The target is PTS sugar transporter subunit IIA from Enterococcaceae.

Target sequence: MQQGRILKVGEQAVDKEENILIFFGENITEGLRPYSVVQSIDEPEKIELSVGDKILFGQQEYQVTYVGRLVNQNLQTIQHTSFVFSDEPQDKLTSSVYLTPAKLPDISAGMTITYC

Starting nanobody, numbered sequentially along its chain: DVQLVESGGGLVQPGGSLRLSCAASGFISRLKTMGWFRQAPGKEREFIGAIELADGKLYYAVSEKGRFTISRDNSKNTLYLQMNSLRPEDTAVYYCAASTYTGNFLRFQYVYAYWGQGTLVTVSS

Co-folded model of the target and the binder:
């Protein structure tokens, strides 16, 4: 179990027309910050997500249904992934984790993210 | 699956023009956006611009200064990049990409699930 914290939610990071959130660590490039959720993960090198794992946004529980092939490397190095809130992982984005239920979580600065 | 095939690359003199094409085939009904990226030798992949397929809304990189124009044909299966006033620094492999997302994320290469193999553009005298 690893924990992170949301440091900042970019002004355009949430698009209610799309069921995706893009997370990066603190070293994100300036051009991407408005579209991203900035997180800081404790011991990010220990994260290893697999299908069936749980991710909590605060108390909001989700289950992993697909893990893109670059996700674990990106989380461990630059704390990056895209969370896709869809029951059907059709696009197979290499940097994305698919989560169920297919509902965008409420998020805010200061929220704890738990990688179970 | 979706296949994207770029064409139209080649050698061009500084100040010249070139039009790139990208043909899309396969399960294209899910696509909402097509776009262009490029990668110069030793550089990171760079967003050029994109078009939303439903309404034709255009997005260009903030650094783009109007030399490049994105368009598509009426069939919606072919994307074009018109490049004018070419400079040696435009030398790169140009990639067509497609996404099922729209709006805020189109500048972000990680939301594009489908990529062509690229077409080389060389600008040199």
């Amino acid at each position: 179990m690893q924990q992170g914290r949301i440091l900042k939610v970019g002004e355009q990071a949430v698009d209610k027309e799309e069921n995706i959130l893009i997370f990066f660590g603190e070293n994100i490039t300036e051009g991407l910050r408005p579209y991203s959720v900035v997180q800081s993960i404790d011991e990010p090198e220990k994260i290893e997500l697999s299908v069936g794992d749980k991710i909590l946004f605060g108390q909001q529980e989700y289950q992993v249904t697909y893990v893109g092939r670059l996700v674990n490397q990106n989380l461990q190095t630059i704390q990056h992934t895209s969370f896709v809130f869809s029951d059907e992982p059709q696009d197979k984005l290499t940097s994305s984790v698919y989560l169920t239920p297919a509902k965008l979580p409420d998020i805010s600065a200061g929220m704890t993210i738990t990688y179970c | 699956d979706v296949q994207l095939v770029e064409s139209g690359g080649g050698l061009v003199q500084p100040g010249g023009s070139l039009r790139l094409s990208c043909a899309a085939s396969g399960f294209i009904s899910r696509l909402k956006t097509m776009g262009w990226f490029r990668q110069a030798p030793g550089k990171e992949r760079e967003f050029i611009g994109a078009i939303e397929l439903a309404d034709g809304k255009l997005y260009y990189a903030v650094s783009e200064k109007g030399r490049f124009t994105i368009s598509r044909d009426n069939s919606k299966n072919t994307l074009y990049l018109q490049m004018n006033s070419l400079r040696p620094e435009d030398t790169a492999v140009y990639y067509c990409a497609a996404s099922t997302y729209t709006g805020n994320f189109l500048r972000f290469q990680y939301v594009y699930a489908y990529w062509g193999q690229g077409t080389l553009v060389t600008v040199s005298s």

All structures and binding outcomes described here are computed predictions, not measurements.

## Position 104: tyrosine

What does tyrosine in place of Asn104, in the binder's CDR3 loop, do? It is predicted to impair binding, so the starting design remains the running best. Asn104 rests against the target's Tyr35. A bulky ring may not fit there, but the variant cannot be placed reliably enough to tell.

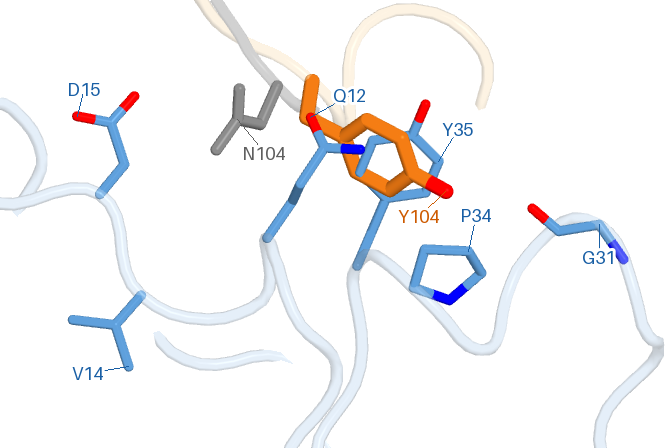
Tyrosine (orange) in place of Asn104 (gray), overlaid on the earlier pose, with target residues including Gln12, Asp15 and Tyr35 in blue. Dashes in these pictures mark polar contacts in a single prediction; only those that persist from model to model count as bonds in the text.

## Position 104: proline

How does proline in place of Asn104 fare? Predicted affinity is lower, and asparagine stays. The variant's position on the target is uncertain. Proline restricts the backbone and lacks asparagine's polar amide, either of which could disturb the loop beside the target's Tyr35.

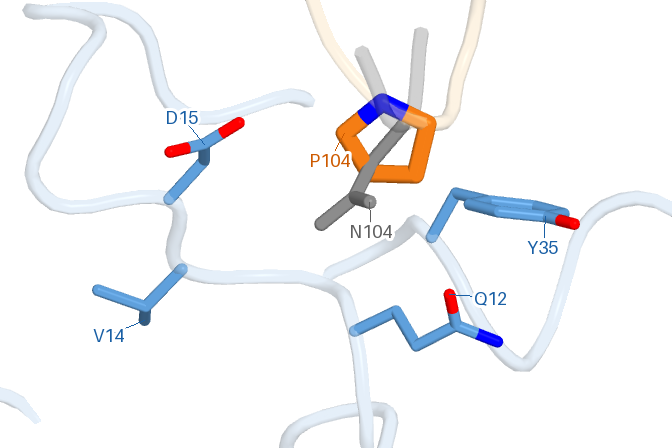
Proline in place of Asn104, overlaid on the earlier pose near target residues Gln12, Val14, Asp15 and Tyr35.

## Positions 102 and 105

What happens with arginine in place of Thr102 and histidine in place of Phe105, both in CDR3? The pair is computed to be favorable and joins the running best.

Thr102 hydrogen-bonds to the target's Glu18. Arginine lies against that residue, bonds to it through the backbone and adds a salt bridge to Glu17. Histidine keeps phenylalanine's contact with the target's Ile20 and Ile22, trading those with Asp15 and Glu18 for a hydrogen bond to the Ala13 backbone.

Elsewhere, binder Asn104 gains a backbone hydrogen bond to Asp15, while the target's Asp91 loses its salt bridge with Arg30 and its packing with Thr100. Positive and polar groups plausibly suit this acidic loop, though neither mutation can be credited alone.

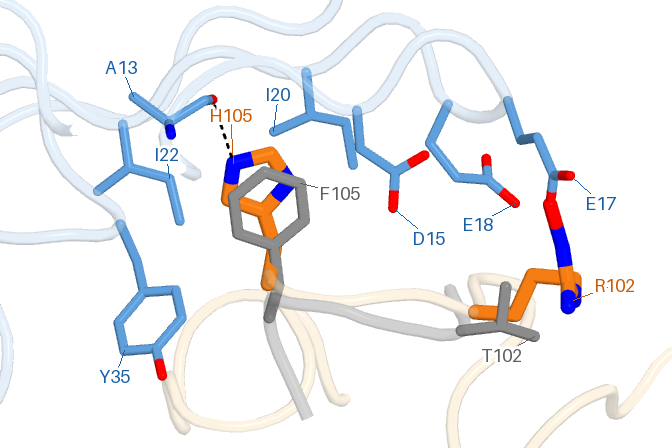
Arginine in place of Thr102 and histidine in place of Phe105, with target residues Ala13, Glu17, Glu18, Ile20 and Ile22.

## Positions 101 and 105

What follows from tryptophan in place of Tyr101 and asparagine in place of His105? This CDR3 variant is expected to be a much weaker binder and is dropped. In the running best, Tyr101 meets the target's Glu18 and Ile20, while His105 covers Ile20 and Ile22. Tryptophan may crowd the site, or asparagine may cover too little, but there is no dependable pose to check.

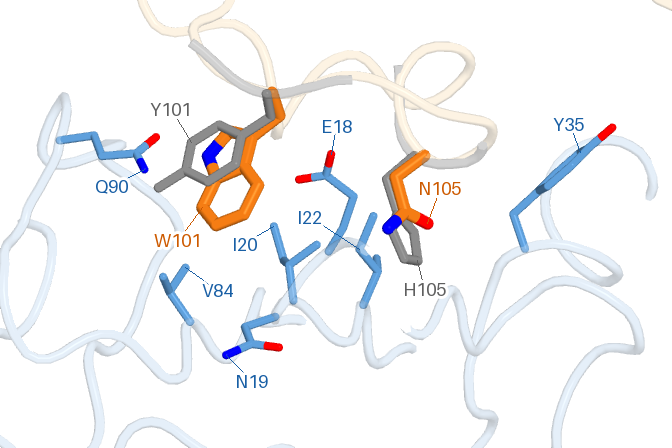
Tryptophan in place of Tyr101 and asparagine in place of His105, near target residues Glu18, Ile20 and Ile22.

## Position 104: aspartate

Does aspartate in place of Asn104 make a difference? The predicted effect is strongly negative, and the running best stands. Asn104 touches the target's Tyr35 and makes a backbone hydrogen bond to Asp15. The variant's contacts are uncertain, but aspartate has nearly the same shape, which suggests that the acidic loop repels its charge.

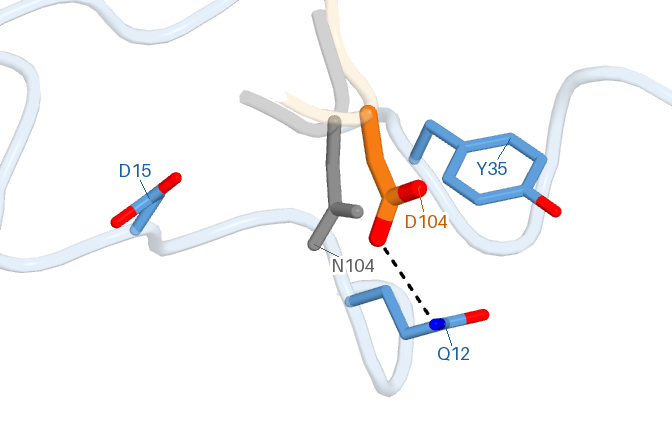
Aspartate in place of Asn104, with target residues Gln12, Asp15 and Tyr35.

## Position 108

What is the effect of glycine in place of Phe108 in CDR3? It is computed to be unfavorable, so phenylalanine stays. The ring nestles among the target's Ile22, Phe24, Leu32 and Tyr35, where strand meets helix, whereas glycine only grazes Leu32. Binder Asn104 gains contact with Gln12, and binder Tyr110 loses Ser95. Uncovering the hydrophobic patch is the likely cost.

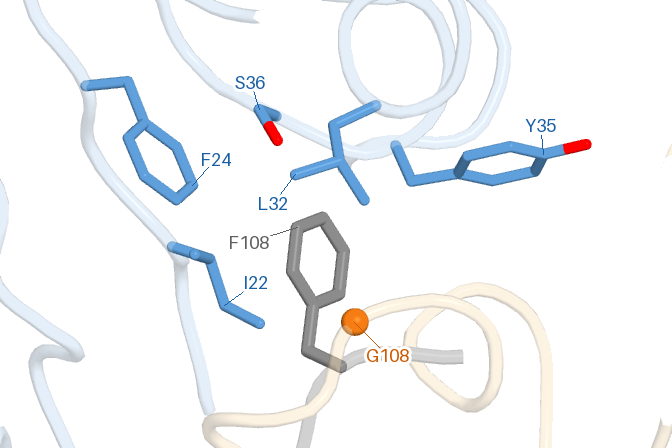
Glycine in place of Phe108, with target residues Ile22, Phe24, Leu32 and Tyr35.

## Position 100

How does leucine in place of Thr100 in CDR3 compare? Predicted affinity is higher, and the mutation is carried forward. Threonine hydrogen-bonds to the target's Asp91. Leucine gives up that bond but lies along both Gln90 and Asp91, so broader contact with this loop appears to be worth more.

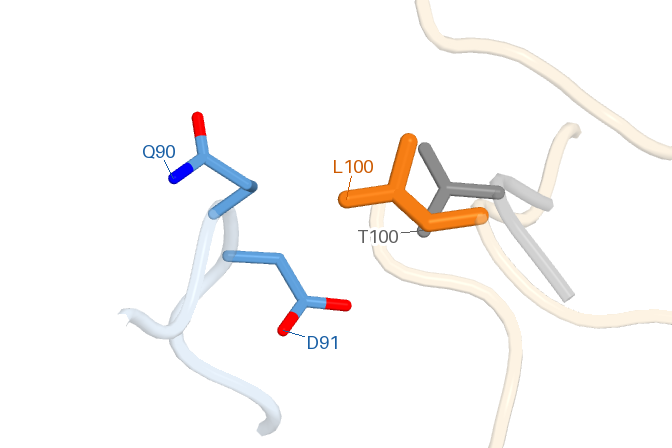
Leucine in place of Thr100, beside target residues Gln90 and Asp91.

## Position 110

What about aspartate in place of Tyr110, further along CDR3? This variant is expected to be a much stronger binder and becomes the running best. Tyrosine leans on the target's Phe24, His80 and Ser95. Aspartate loses Phe24, keeps Ser95 and forms hydrogen bonds with His80 and Ser82. A compact hydrogen-bond acceptor seems to match these polar residues better than a large ring does.

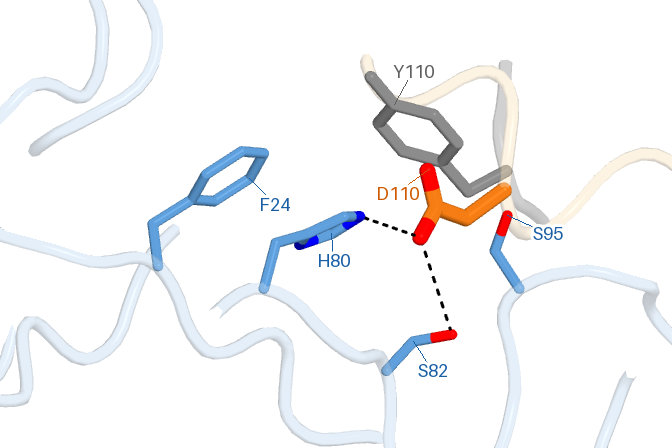
Aspartate in place of Tyr110, with target residues Phe24, His80, Ser82 and Ser95.

## Positions 101 and 108

What do threonine in place of Tyr101 and tyrosine in place of Phe108 do together? They are predicted to impair binding severely, and neither is kept. Tyr101 now spans the target's Glu18, Ile20, Asp91 and Leu93, with a hydrogen bond to Asp91. Threonine is probably too short for this, and a hydroxyl at 108 may sit poorly in the hydrophobic patch. Without a trustworthy pose, either or both could be responsible.

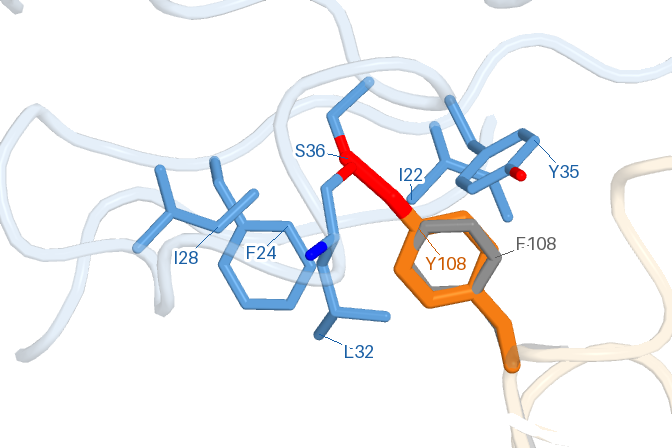
Tyrosine in place of Phe108, among target residues Ile22, Phe24, Leu32 and Tyr35.

## Position 102

Does lysine in place of Arg102 matter? Predicted affinity is about the same, and the running best keeps arginine. Lysine preserves the salt bridge to the target's Glu17 and the backbone hydrogen bond to Glu18, while binder Val111 picks up contact with Ile20. Either long, positive side chain apparently serves here.

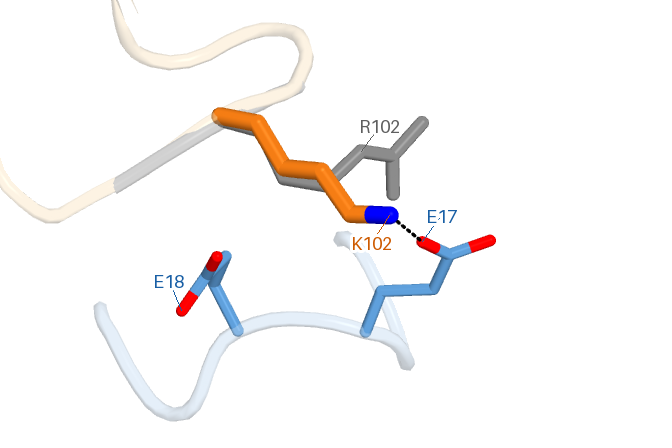
Lysine in place of Arg102, beside target residues Glu17 and Glu18.

## Positions 32 and 112

What comes of arginine in place of Lys32 in CDR1, with isoleucine in place of Tyr112 in CDR3? The combination is computed to be highly unfavorable and is set aside. Position 32 keeps its salt bridge to the target's Glu18, and position 112 still just brushes Leu93.

The changes lie elsewhere. Binder Tyr101 no longer rests against Ile20 and Asp91, and binder Arg102 swaps its backbone hydrogen bond to Glu18 for a salt bridge. The cost may therefore be indirect, through a shift in CDR3.

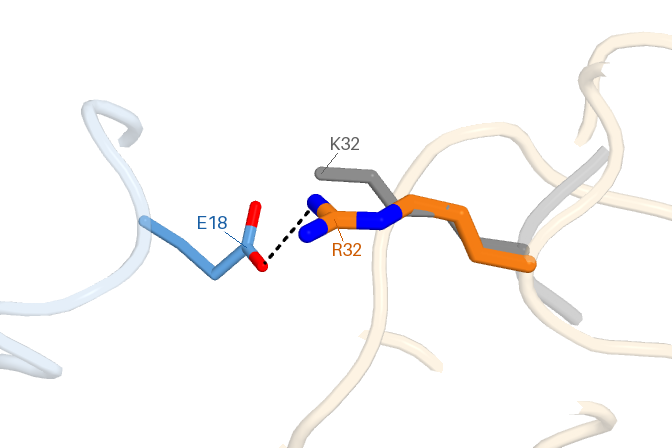
Arginine in place of Lys32, beside target residue Glu18.

## Positions 30 and 101

How does the binder respond to tyrosine in place of Arg30 in CDR1 and asparagine in place of Tyr101? Predicted affinity is far lower, leaving the running best unchanged. Arg30 hydrogen-bonds to the backbone of the target's Gln90, whereas tyrosine finds no lasting partner. Asn101 only skims the target's Asn19, Ile20, Asp91 and Leu93.

The target's Glu18 also loses contacts with Lys32 and Arg102, gaining hydrogen bonds with Asn104 and His105. Losing the Tyr101 ring plausibly matters, but its share cannot be separated.

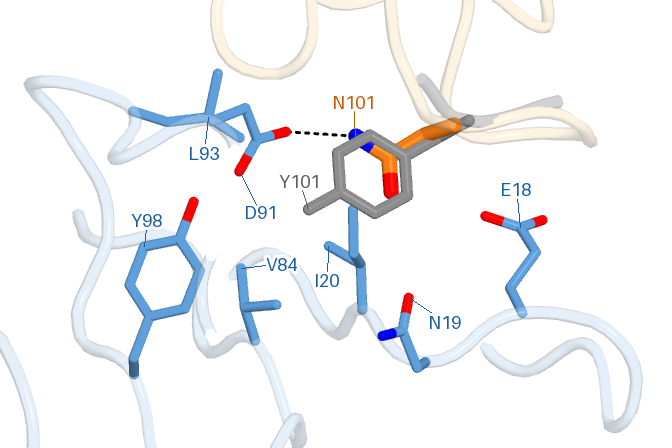
Asparagine in place of Tyr101, with target residues Glu18, Asn19, Ile20, Asp91 and Leu93.

## Positions 112 and 113

What happens near the end of CDR3 with phenylalanine in place of Tyr112 and isoleucine in place of Ala113? The predicted effect is strongly negative, so both are discarded. Position 112 remains at the fringe of the target's Leu93, and isoleucine meets Asp91 more fully than alanine does.

However, the target's Glu18 loses its salt bridge with Lys32 and its packing with Arg102, and binder Leu100 loses contact with Gln90. These peripheral positions may help set the loop's shape.

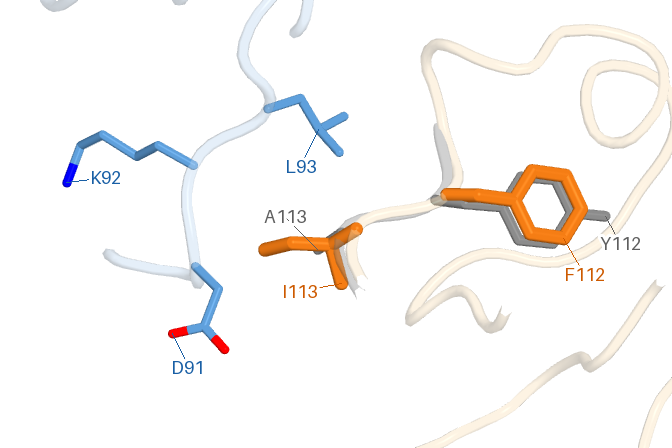
Phenylalanine in place of Tyr112 and isoleucine in place of Ala113, near target residues Asp91, Lys92 and Leu93.

## Position 105

What does leucine in place of His105 do? The variant is expected to be a weaker binder, and histidine stays. Leucine touches the target's Glu18 as well as Ile20 and Ile22, but its side chain cannot hydrogen-bond to the Ala13 backbone. Binder Tyr101 also loses its hold on Asp91, and Arg102 its packing against Glu18. Hydrophobic contact alone seems unable to replace histidine's two roles.

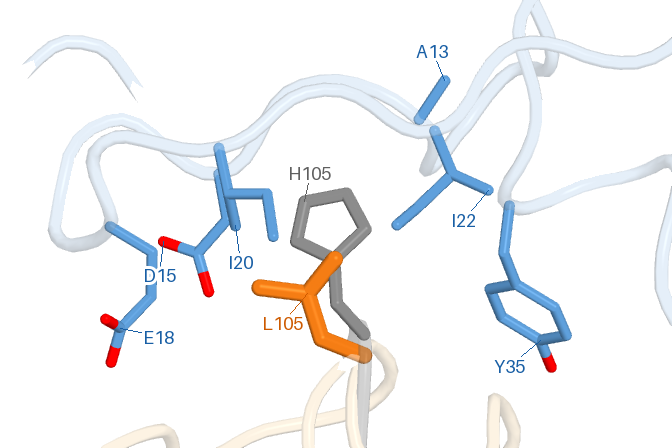
Leucine in place of His105, with target residues Ala13, Glu18, Ile20 and Ile22.

## Position 107

How does tyrosine in place of Arg107 in CDR3 fare? The predicted effect is roughly neutral, and arginine is retained. Both side chains lie against the target's Tyr35, but only arginine hydrogen-bonds to it. Binder Asn104 also loses contact with Tyr35. New hydrogen bonds from Asn104 and His105 to the target backbone, at Gln12 and Ile20 respectively, may compensate.

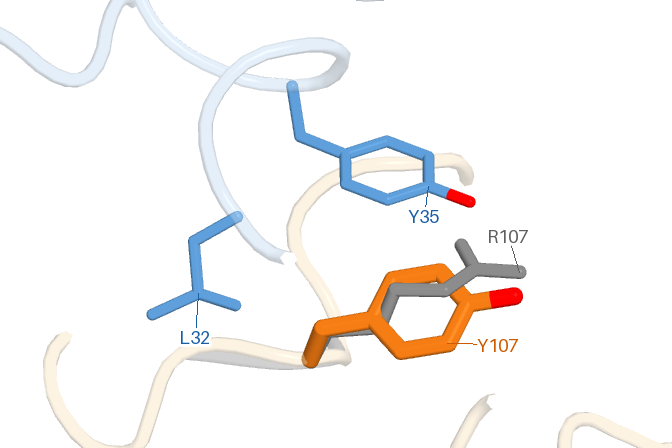
Tyrosine in place of Arg107, beside target residues Leu32 and Tyr35.

## The design and its target

The best design overall has leucine in place of Thr100, arginine in place of Thr102, histidine in place of Phe105 and aspartate in place of Tyr110. Its predicted affinity is far higher than that of the start, and its interface is modelled with confidence.

Final sequence: DVQLVESGGGLVQPGGSLRLSCAASGFISRLKTMGWFRQAPGKEREFIGAIELADGKLYYAVSEKGRFTISRDNSKNTLYLQMNSLRPEDTAVYYCAASLYRGNHLRFQDVYAYWGQGTLVTVSS

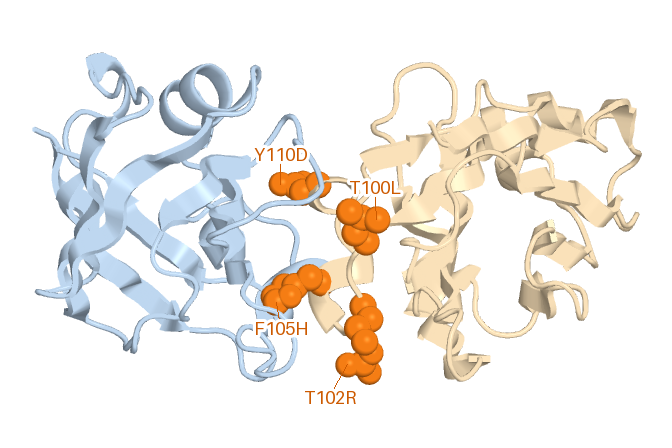
The final complex, with the target in pale blue, the binder in pale orange and side chains that differ from the start as orange spheres.

The predictions favor an interface carried by CDR3, supported by Arg30 and Lys32 in CDR1. On the target's hydrophobic surface, they favor Phe108 over Ile22, Phe24, Leu32 and Tyr35. They also favor keeping Tyr101 across the target's Ile20 and Leu93, although it is only ever replaced alongside another mutation. Leucine is preferred to threonine at binder position 100.

For polar contacts, the predictions favor aspartate at 110, facing the target's His80 and Ser82, and histidine at 105, which combines packing with a hydrogen bond. Arginine or lysine suits position 102 beside the target's Glu17, and position 107 accepts arginine or tyrosine.

They disfavor tyrosine, proline and especially aspartate at 104, removing the ring at 108, and the paired mutations involving Tyr112 with Lys32 or Ala113. Charge appears to need a local match: aspartate is computed to be highly favorable near the target's His80 and Ser82, yet highly unfavorable near its Asp15.